The target was GTP cyclohydrolase 1 feedback regulatory protein from Xenopus tropicalis.

Target sequence: MPYVLISTQIRMETGPTIVGDEFSDTQLMAQLEADKRTVLGNNFSEYCVNEPPRVTLNKLEKLGYRVVSMTGVGQTLVWCLHKE

Starting antibody Fv, with the heavy chain (HC) and light chain (LC) each numbered sequentially: VH: EVQLVESGGGLVQPGGSLRLSCAASGFNPGLDSINWVRQAPGKGLEWVGEIAMRILFGTTHYAESVKGRFTISRDDSKNSLYLQMNSLKTEDTAVYYCARSGFIITDGSLTYIAMDPWGQGTTVTVSS VL: DIVMTQTPLSLSVTPGQPASISCKSSQSVLNILGQNLLNWVLQKPGQSPQRLIYEASKRDSGVPDRFSGSGSGTDFTLKISRVEAEDVGVYYCMQYLDGSTFGQGTKLEIK

Predicted starting complex, target first:
Amino acid sequence: MPYVLISTQIRMETGPTIVGDEFSDTQLMAQLEADKRTVLGNNFSEYCVNEPPRVTLNKLEKLGYRVVSMTGVGQTLVWCLHKE
Amino acid sequence: EVQLVESGGGLVQPGGSLRLSCAASGFNPGLDSINWVRQAPGKGLEWVGEIAMRILFGTTHYAESVKGRFTISRDDSKNSLYLQMNSLKTEDTAVYYCARSGFIITDGSLTYIAMDPWGQGTTVTVSS
Amino acid sequence: DIVMTQTPLSLSVTPGQPASISCKSSQSVLNILGQNLLNWVLQKPGQSPQRLIYEASKRDSGVPDRFSGSGSGTDFTLKISRVEAEDVGVYYCMQYLDGSTFGQGTKLEIK
Repeated sequence: MPYVLISTQIRMETGPTIVGDEFSDTQLMAQLEADKRTVLGNNFSEYCVNEPPRVTLNKLEKLGYRVVSMTGVGQTLVWCLHKE
Repeated sequence: EVQLVESGGGLVQPGGSLRLSCAASGFNPGLDSINWVRQAPGKGLEWVGEIAMRILFGTTHYAESVKGRFTISRDDSKNSLYLQMNSLKTEDTAVYYCARSGFIITDGSLTYIAMDPWGQGTTVTVSS
Repeated sequence: DIVMTQTPLSLSVTPGQPASISCKSSQSVLNILGQNLLNWVLQKPGQSPQRLIYEASKRDSGVPDRFSGSGSGTDFTLKISRVEAEDVGVYYCMQYLDGSTFGQGTKLEIK
């Protein structure tokens, strides 16, 4: 039932797409084929894929998620998805 | 409760350096953006720069007045952010605030909350 | 840099009367999704700043409905329908499309 955020830079349509963080459902991250990376110099991890957001959105739709909101901050586009 | 506490202000001579700290509690600073904003005595607010939240690709941005002299960094192991100020000038004299920006989700709607909350500020004085 | 220009820089208002503050940006503050990335911020005397309006027209939680924001693109207005004594302070518009920049501030006083 949780929300999922994904993001990409508007001018980088090939990816990468950020799909999660250290609190994300690891089964979902595996289903998205996301690579877990630790950001330099800290204990924080994030999940990302080397593909455009369209591909990630299609995968999430097949898993029962729907886009419920979208916003842009600076040069980054962020989608909010929800699964009932 | 979300709190931000600035520290590290003081008196410094022109050309000197100083490092300010912004200690975060009640949230993960890697999941939120942090801004530095300053206010010279009797003057208005001036944005200094930001380090973006990780879902916004963690990028840094600076005002033209400080670009090349100031550097923002993050140490998530200490829940702290830093403003490294080099080549200080008398016009850098100000109260320096850190302020959080981030997302909330209300009834399925994603909203960016810019600069809430703000810390109480730390004073930097640049004079000979 | 996107420059934010406020007018007037000072207002003296009788309690109960309306007030209006203009903010103009040197470039559009619309993002690619058509959202206006503009806030209105109040700094009361001796306090840290607080946000009043986000996305040009949306009131923050707990902000009285006598405050309203309007405008799009480059021209924005904050209106206070009936000024009260607690409204004293300096009002700033602020864009966050490309970095962030504040207007010069508008000082609101009660006369």

All structures and binding outcomes described here were computed, and none was measured.

The first variant, HC Ile55Val in CDR-H2, ranked worse than the starting design. Ile55 had rested against target Leu5, Ile6 and Ser7 and made a backbone hydrogen bond to Ser7. Valine keeps the branch near the backbone but is a carbon shorter, so it may have reached this strand less well. The variant gave no reliable pose against which to check that idea.

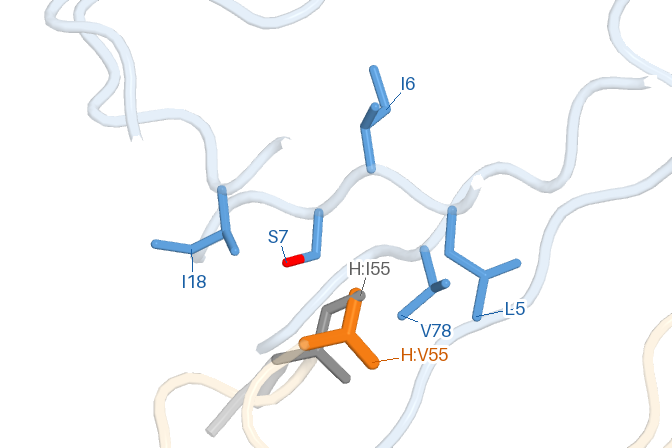
HC Ile55Val beside target Leu5, Ile6 and Ser7, with the old side chain in gray, the new one in orange and target residues in blue. Here and below, any dashes link polar atoms that lie close in one sampled model; the text goes by what most predictions agree on, which may be fewer bonds.

HC Phe57Asn, in the same loop, was predicted to be deleterious. The phenylalanine ring had covered target Ser7, Thr8, Gln9, Ile18 and Thr76. The new complex could not be modelled with confidence, but a small polar amide probably could not replace so broad a packing surface.

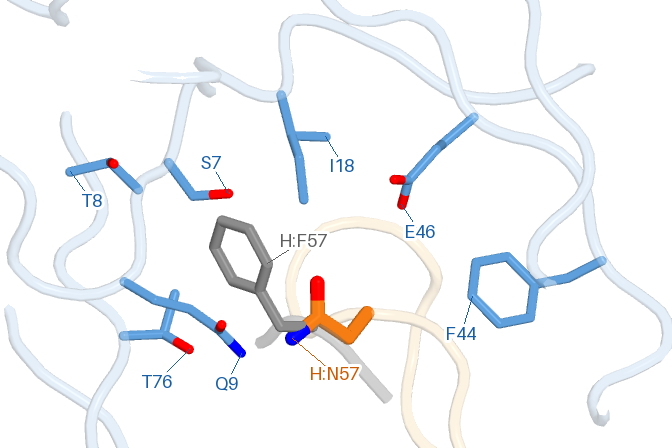
HC Phe57Asn among target Ser7, Thr8, Gln9, Ile18 and Thr76.

Pairing HC Ile55Leu with HC Phe57Arg left the ranking about the same, so the start remained the running best. Leu55 kept the contacts of isoleucine, including the backbone hydrogen bond. Arg57 retained only target Ile18 from the ring's partners, but formed a salt bridge with target Glu46. Elsewhere, HC Ile51 reached target Phe44, while LC Asn31 lost its hydrogen bond to the target Gly72 backbone. Gains and losses may have offset each other.

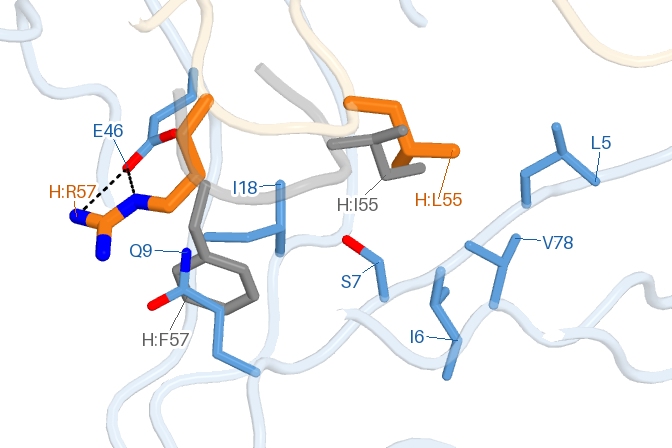
HC Ile55Leu and Phe57Arg with target Leu5, Ser7, Ile18 and Glu46.

In CDR-H3, HC Phe103Met was predicted to be neutral and was not kept. Phenylalanine had touched target Thr71, Val73 and Val78, whereas methionine met only Thr71. HC Ile55 picked up the Val78 contact, however, and HC Arg54 formed a salt bridge with target Glu46, which may have compensated for the missing ring.

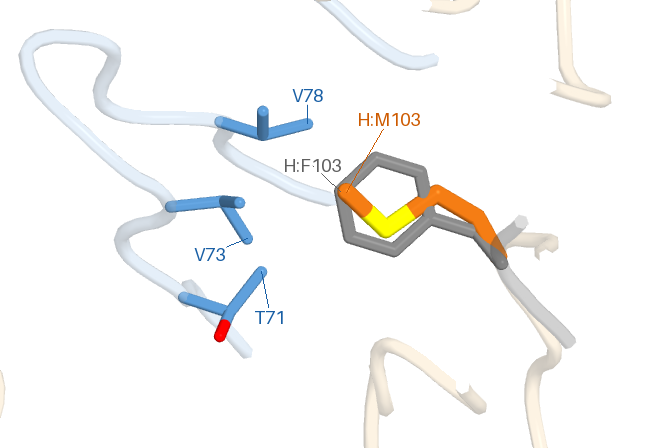
HC Phe103Met next to target Thr71, Val73 and Val78.

A variant carrying HC Tyr112Leu and LC Ile32Thr ranked about level with the start and was set aside. Leucine lay against target Val73 as tyrosine had, suggesting that this contact did not strictly need an aromatic ring. In CDR-L1, the smaller threonine held on to target Ile10 but gave up target Leu77.

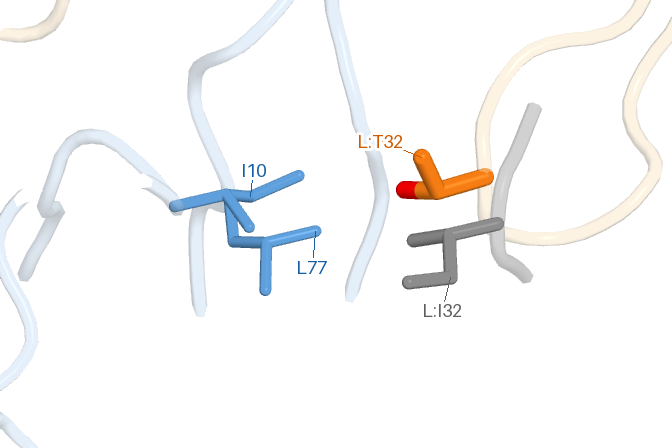
LC Ile32Thr near target Ile10 and Leu77.

On its own, HC Ile55Leu ranked better and became the running best. Leucine preserved the packing against target Leu5 and Ser7 and the backbone hydrogen bond, while exchanging target Ile6 for Val78. Framework HC Ser77 also met target Asn43. Leucine branches farther from the backbone than isoleucine or valine, which may suit this hydrophobic patch. The result also suggested that Phe57Arg had cancelled a benefit from leucine in the earlier pair.

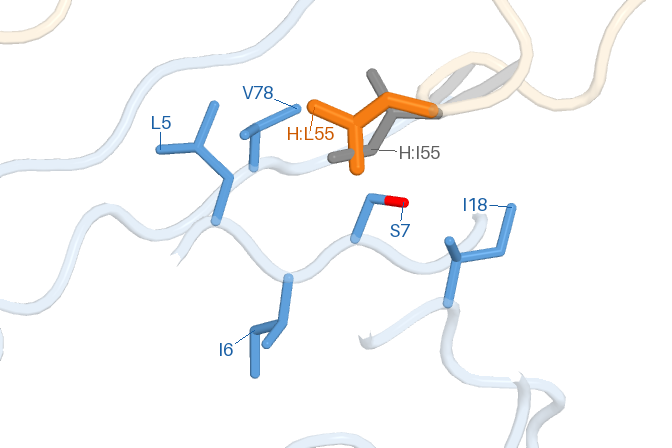
HC Ile55Leu with target Leu5, Ile6, Ser7 and Val78.

Together, HC Thr106Asn and HC Tyr112Phe ranked far worse than the running best. Thr106 had made no stable contact with the target, Tyr112 had leaned on target Val73, and the variant yielded no trustworthy pose. These contacts did not explain so large a drop. A change in the shape of CDR-H3 was possible, but neither substitution could be singled out.

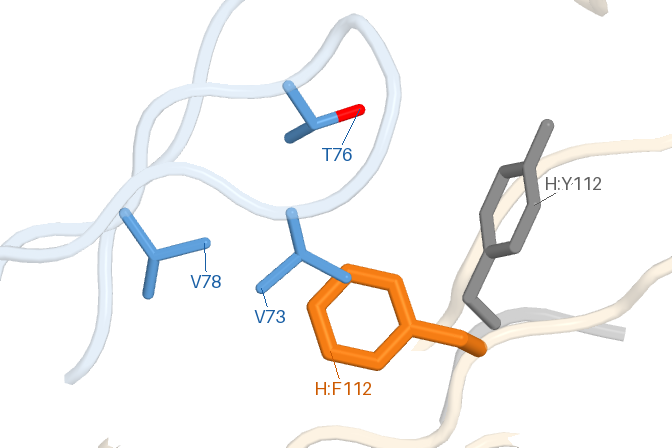
HC Tyr112Phe near target Val73, Thr76 and Val78, with the old binder laid onto the new pose.

HC Gly108Lys was predicted to be beneficial and was carried forward. Glycine had only grazed target Tyr3, Val68 and Ser69, whereas lysine packed against Tyr3, Val68 and His82. The contact between HC Ser77 and target Asn43 was lost. No salt bridge appeared, so the gain plausibly came from placing a side chain against surface that glycine had left uncovered.

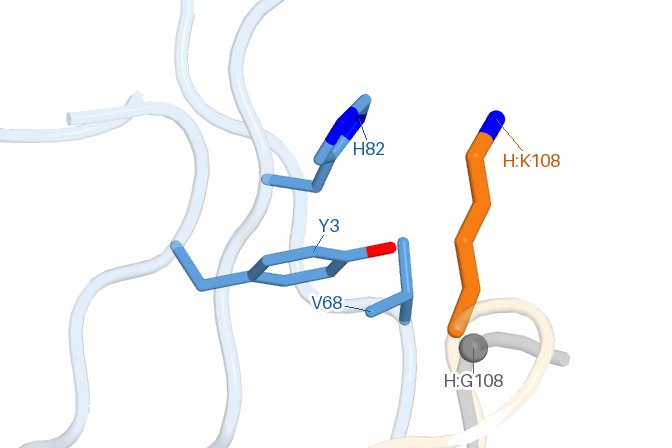
HC Gly108Lys beside target Tyr3, Val68 and His82.

With HC Gly30Tyr and HC Asp107Lys added, the design ranked slightly better, and both were kept. In CDR-H1, Gly30 had merely brushed target Phe44, while tyrosine spread over target Ile18, Gly20, Asp21 and Phe44. Its neighbor HC Leu31 lost contact with target Asp21 and Phe23, which may have limited the gain. Lys107 lightly touched target Tyr3, where aspartate had had no steady partner. The variant did not separate the two contributions.

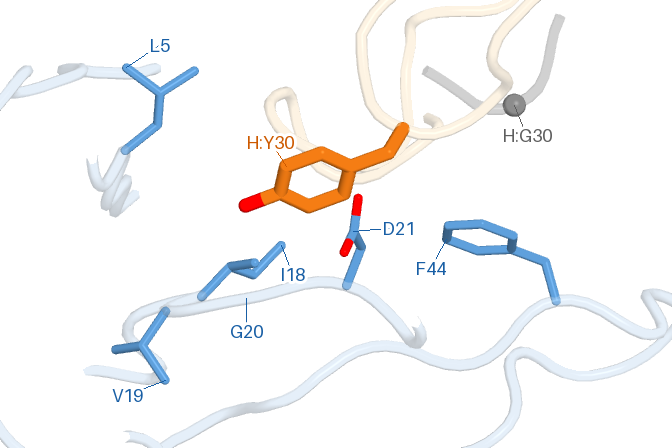
HC Gly30Tyr with target Ile18, Gly20, Asp21 and Phe44, the old binder superimposed on the new pose.

The next variant, HC Tyr112Arg, ranked worse and was dropped. Arginine still reached target Val73, but HC Phe103 lost its contacts with target Val73 and Val78, and HC Arg54 came away from target Phe44. New contacts elsewhere, including a hydrogen bond from HC Tyr30 to the target Leu5 backbone, apparently did not make up for this. Since leucine had been tolerated here in a pair, the likelier difficulty was a long, charged side chain disturbing a hydrophobic cluster.

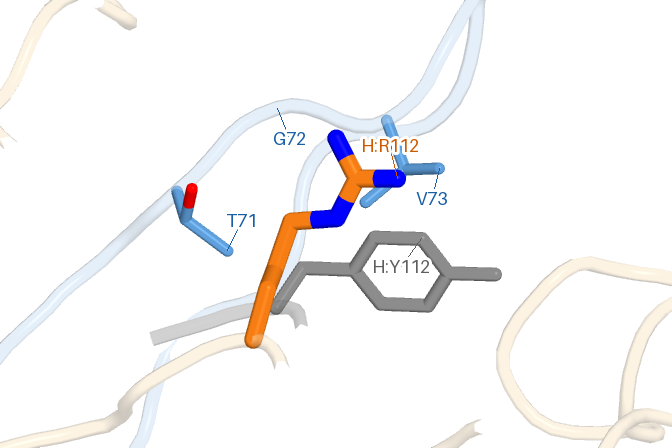
HC Tyr112Arg alongside target Thr71, Gly72 and Val73.

HC Tyr30Leu was predicted to be deleterious, so tyrosine stayed. Leucine maintained contact with target Asp21 and Phe44 but fell short of Ile18 and Gly20, although HC Leu55 now touched Ile18. This single substitution supported a role for tyrosine itself, probably because its long, flat ring spanned more of the patch.

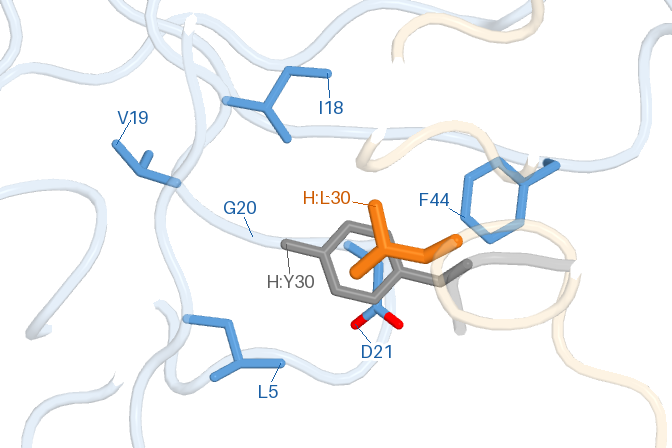
HC Tyr30Leu among target Ile18, Gly20, Asp21 and Phe44.

The combination of HC Ile105Val and LC Leu37Phe ranked better and took over as the running best. The shorter Val105 kept target Tyr3 and let go of target Leu5. In CDR-L1, Leu37 had scarcely reached target Gly72, whereas phenylalanine settled against target Val73. Extra hydrophobic cover around Val73 was a plausible source of the gain, though neither substitution was tested alone.

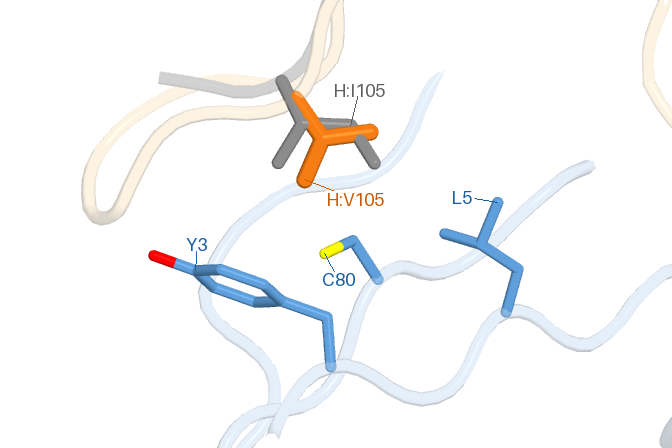
HC Ile105Val near target Tyr3, Leu5 and Cys80.

In CDR-L3, LC Leu97Asn was predicted to be slightly beneficial and was retained. Both side chains made only glancing contact with target Gly74, and the interface otherwise gained a contact between LC Ile32 and target Gly72. The contacts at position 97 itself did not explain the improvement.

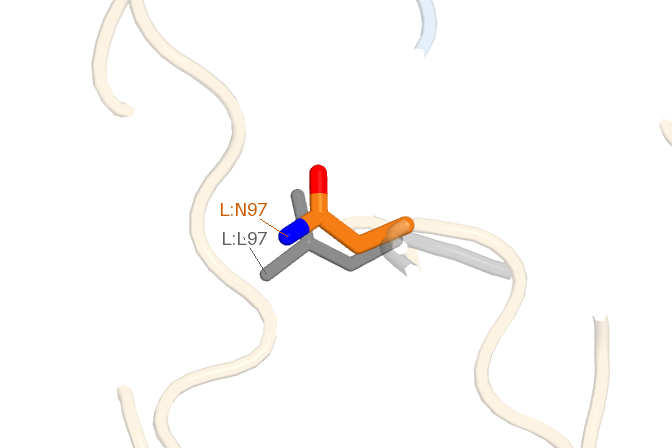
LC Leu97Asn, with no target residue close enough to be drawn.

HC Lys108Ile ranked about the same as the running best, and lysine was left in place. By this stage Lys108 only skimmed target Val68 and Ser69, and isoleucine did likewise. The positive charge therefore seemed dispensable in this background, consistent with the earlier gain having come from replacing glycine with a larger residue.

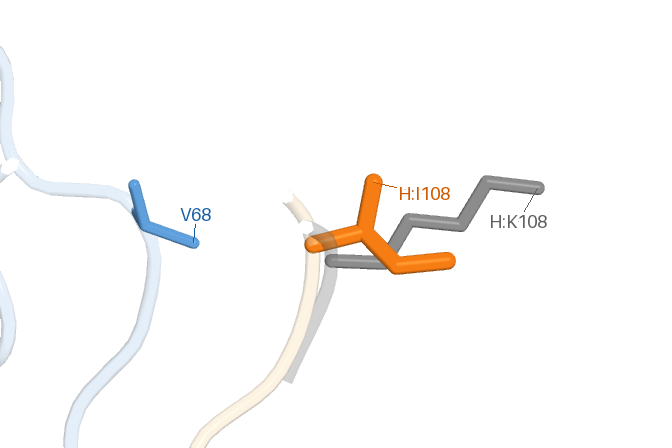
HC Lys108Ile next to target Val68.

The best design overall carried HC Gly30Tyr, Ile55Leu, Ile105Val, Asp107Lys and Gly108Lys, with LC Leu37Phe and Leu97Asn. It ranked far better than the start, and its interface was predicted with confidence.

Final sequence: VH: EVQLVESGGGLVQPGGSLRLSCAASGFNPYLDSINWVRQAPGKGLEWVGEIAMRLLFGTTHYAESVKGRFTISRDDSKNSLYLQMNSLKTEDTAVYYCARSGFIVTKKSLTYIAMDPWGQGTTVTVSS VL: DIVMTQTPLSLSVTPGQPASISCKSSQSVLNILGQNFLNWVLQKPGQSPQRLIYEASKRDSGVPDRFSGSGSGTDFTLKISRVEAEDVGVYYCMQYNDGSTFGQGTKLEIK

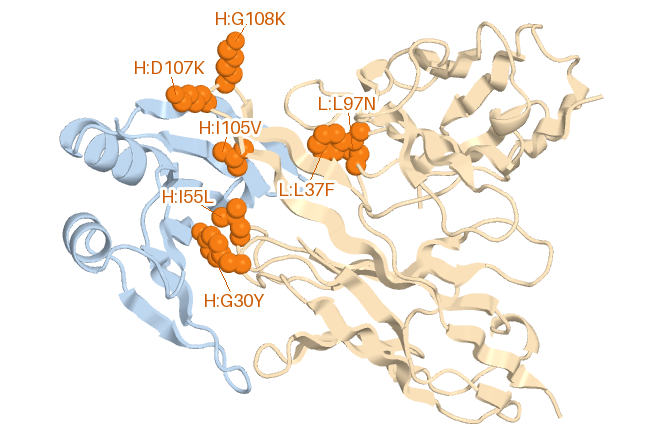
The whole final complex, with the target in pale blue, the binder in pale orange and the side chains that differ from the start as orange spheres.

Taken together, the predictions favored hydrophobic and aromatic side chains laid across the target's strands, supported by backbone hydrogen bonds from HC Leu55, Lys107 and Leu110 to target Ser7, Tyr3 and Ser69, respectively. Leucine was preferred at HC 55, against target Leu5 and Val78. Broad rings suited HC 57, where phenylalanine covered target Ser7 to Gln9, and HC 30, where tyrosine spanned target Ile18 and Phe44. At HC 108, lysine was preferred to glycine, and isoleucine later served about as well.

Around target Val73, the favored design placed uncharged rings at HC Phe103, HC Tyr112 and LC Phe37, although variants with methionine at HC 103 or leucine at HC 112 held their rank. Nearby, HC Leu56 and Leu110 and LC Ile32 and Leu33 supplied aliphatic packing, while LC Asn31 and Gln35 hydrogen-bonded to target Gly72 and Thr71. Of these, only Ile32 was varied. The predictions argued against valine at HC 55, a small polar residue such as asparagine at HC 57, leucine at HC 30, arginine at HC 112 and, most strongly, the pairing of HC Thr106Asn with Tyr112Phe.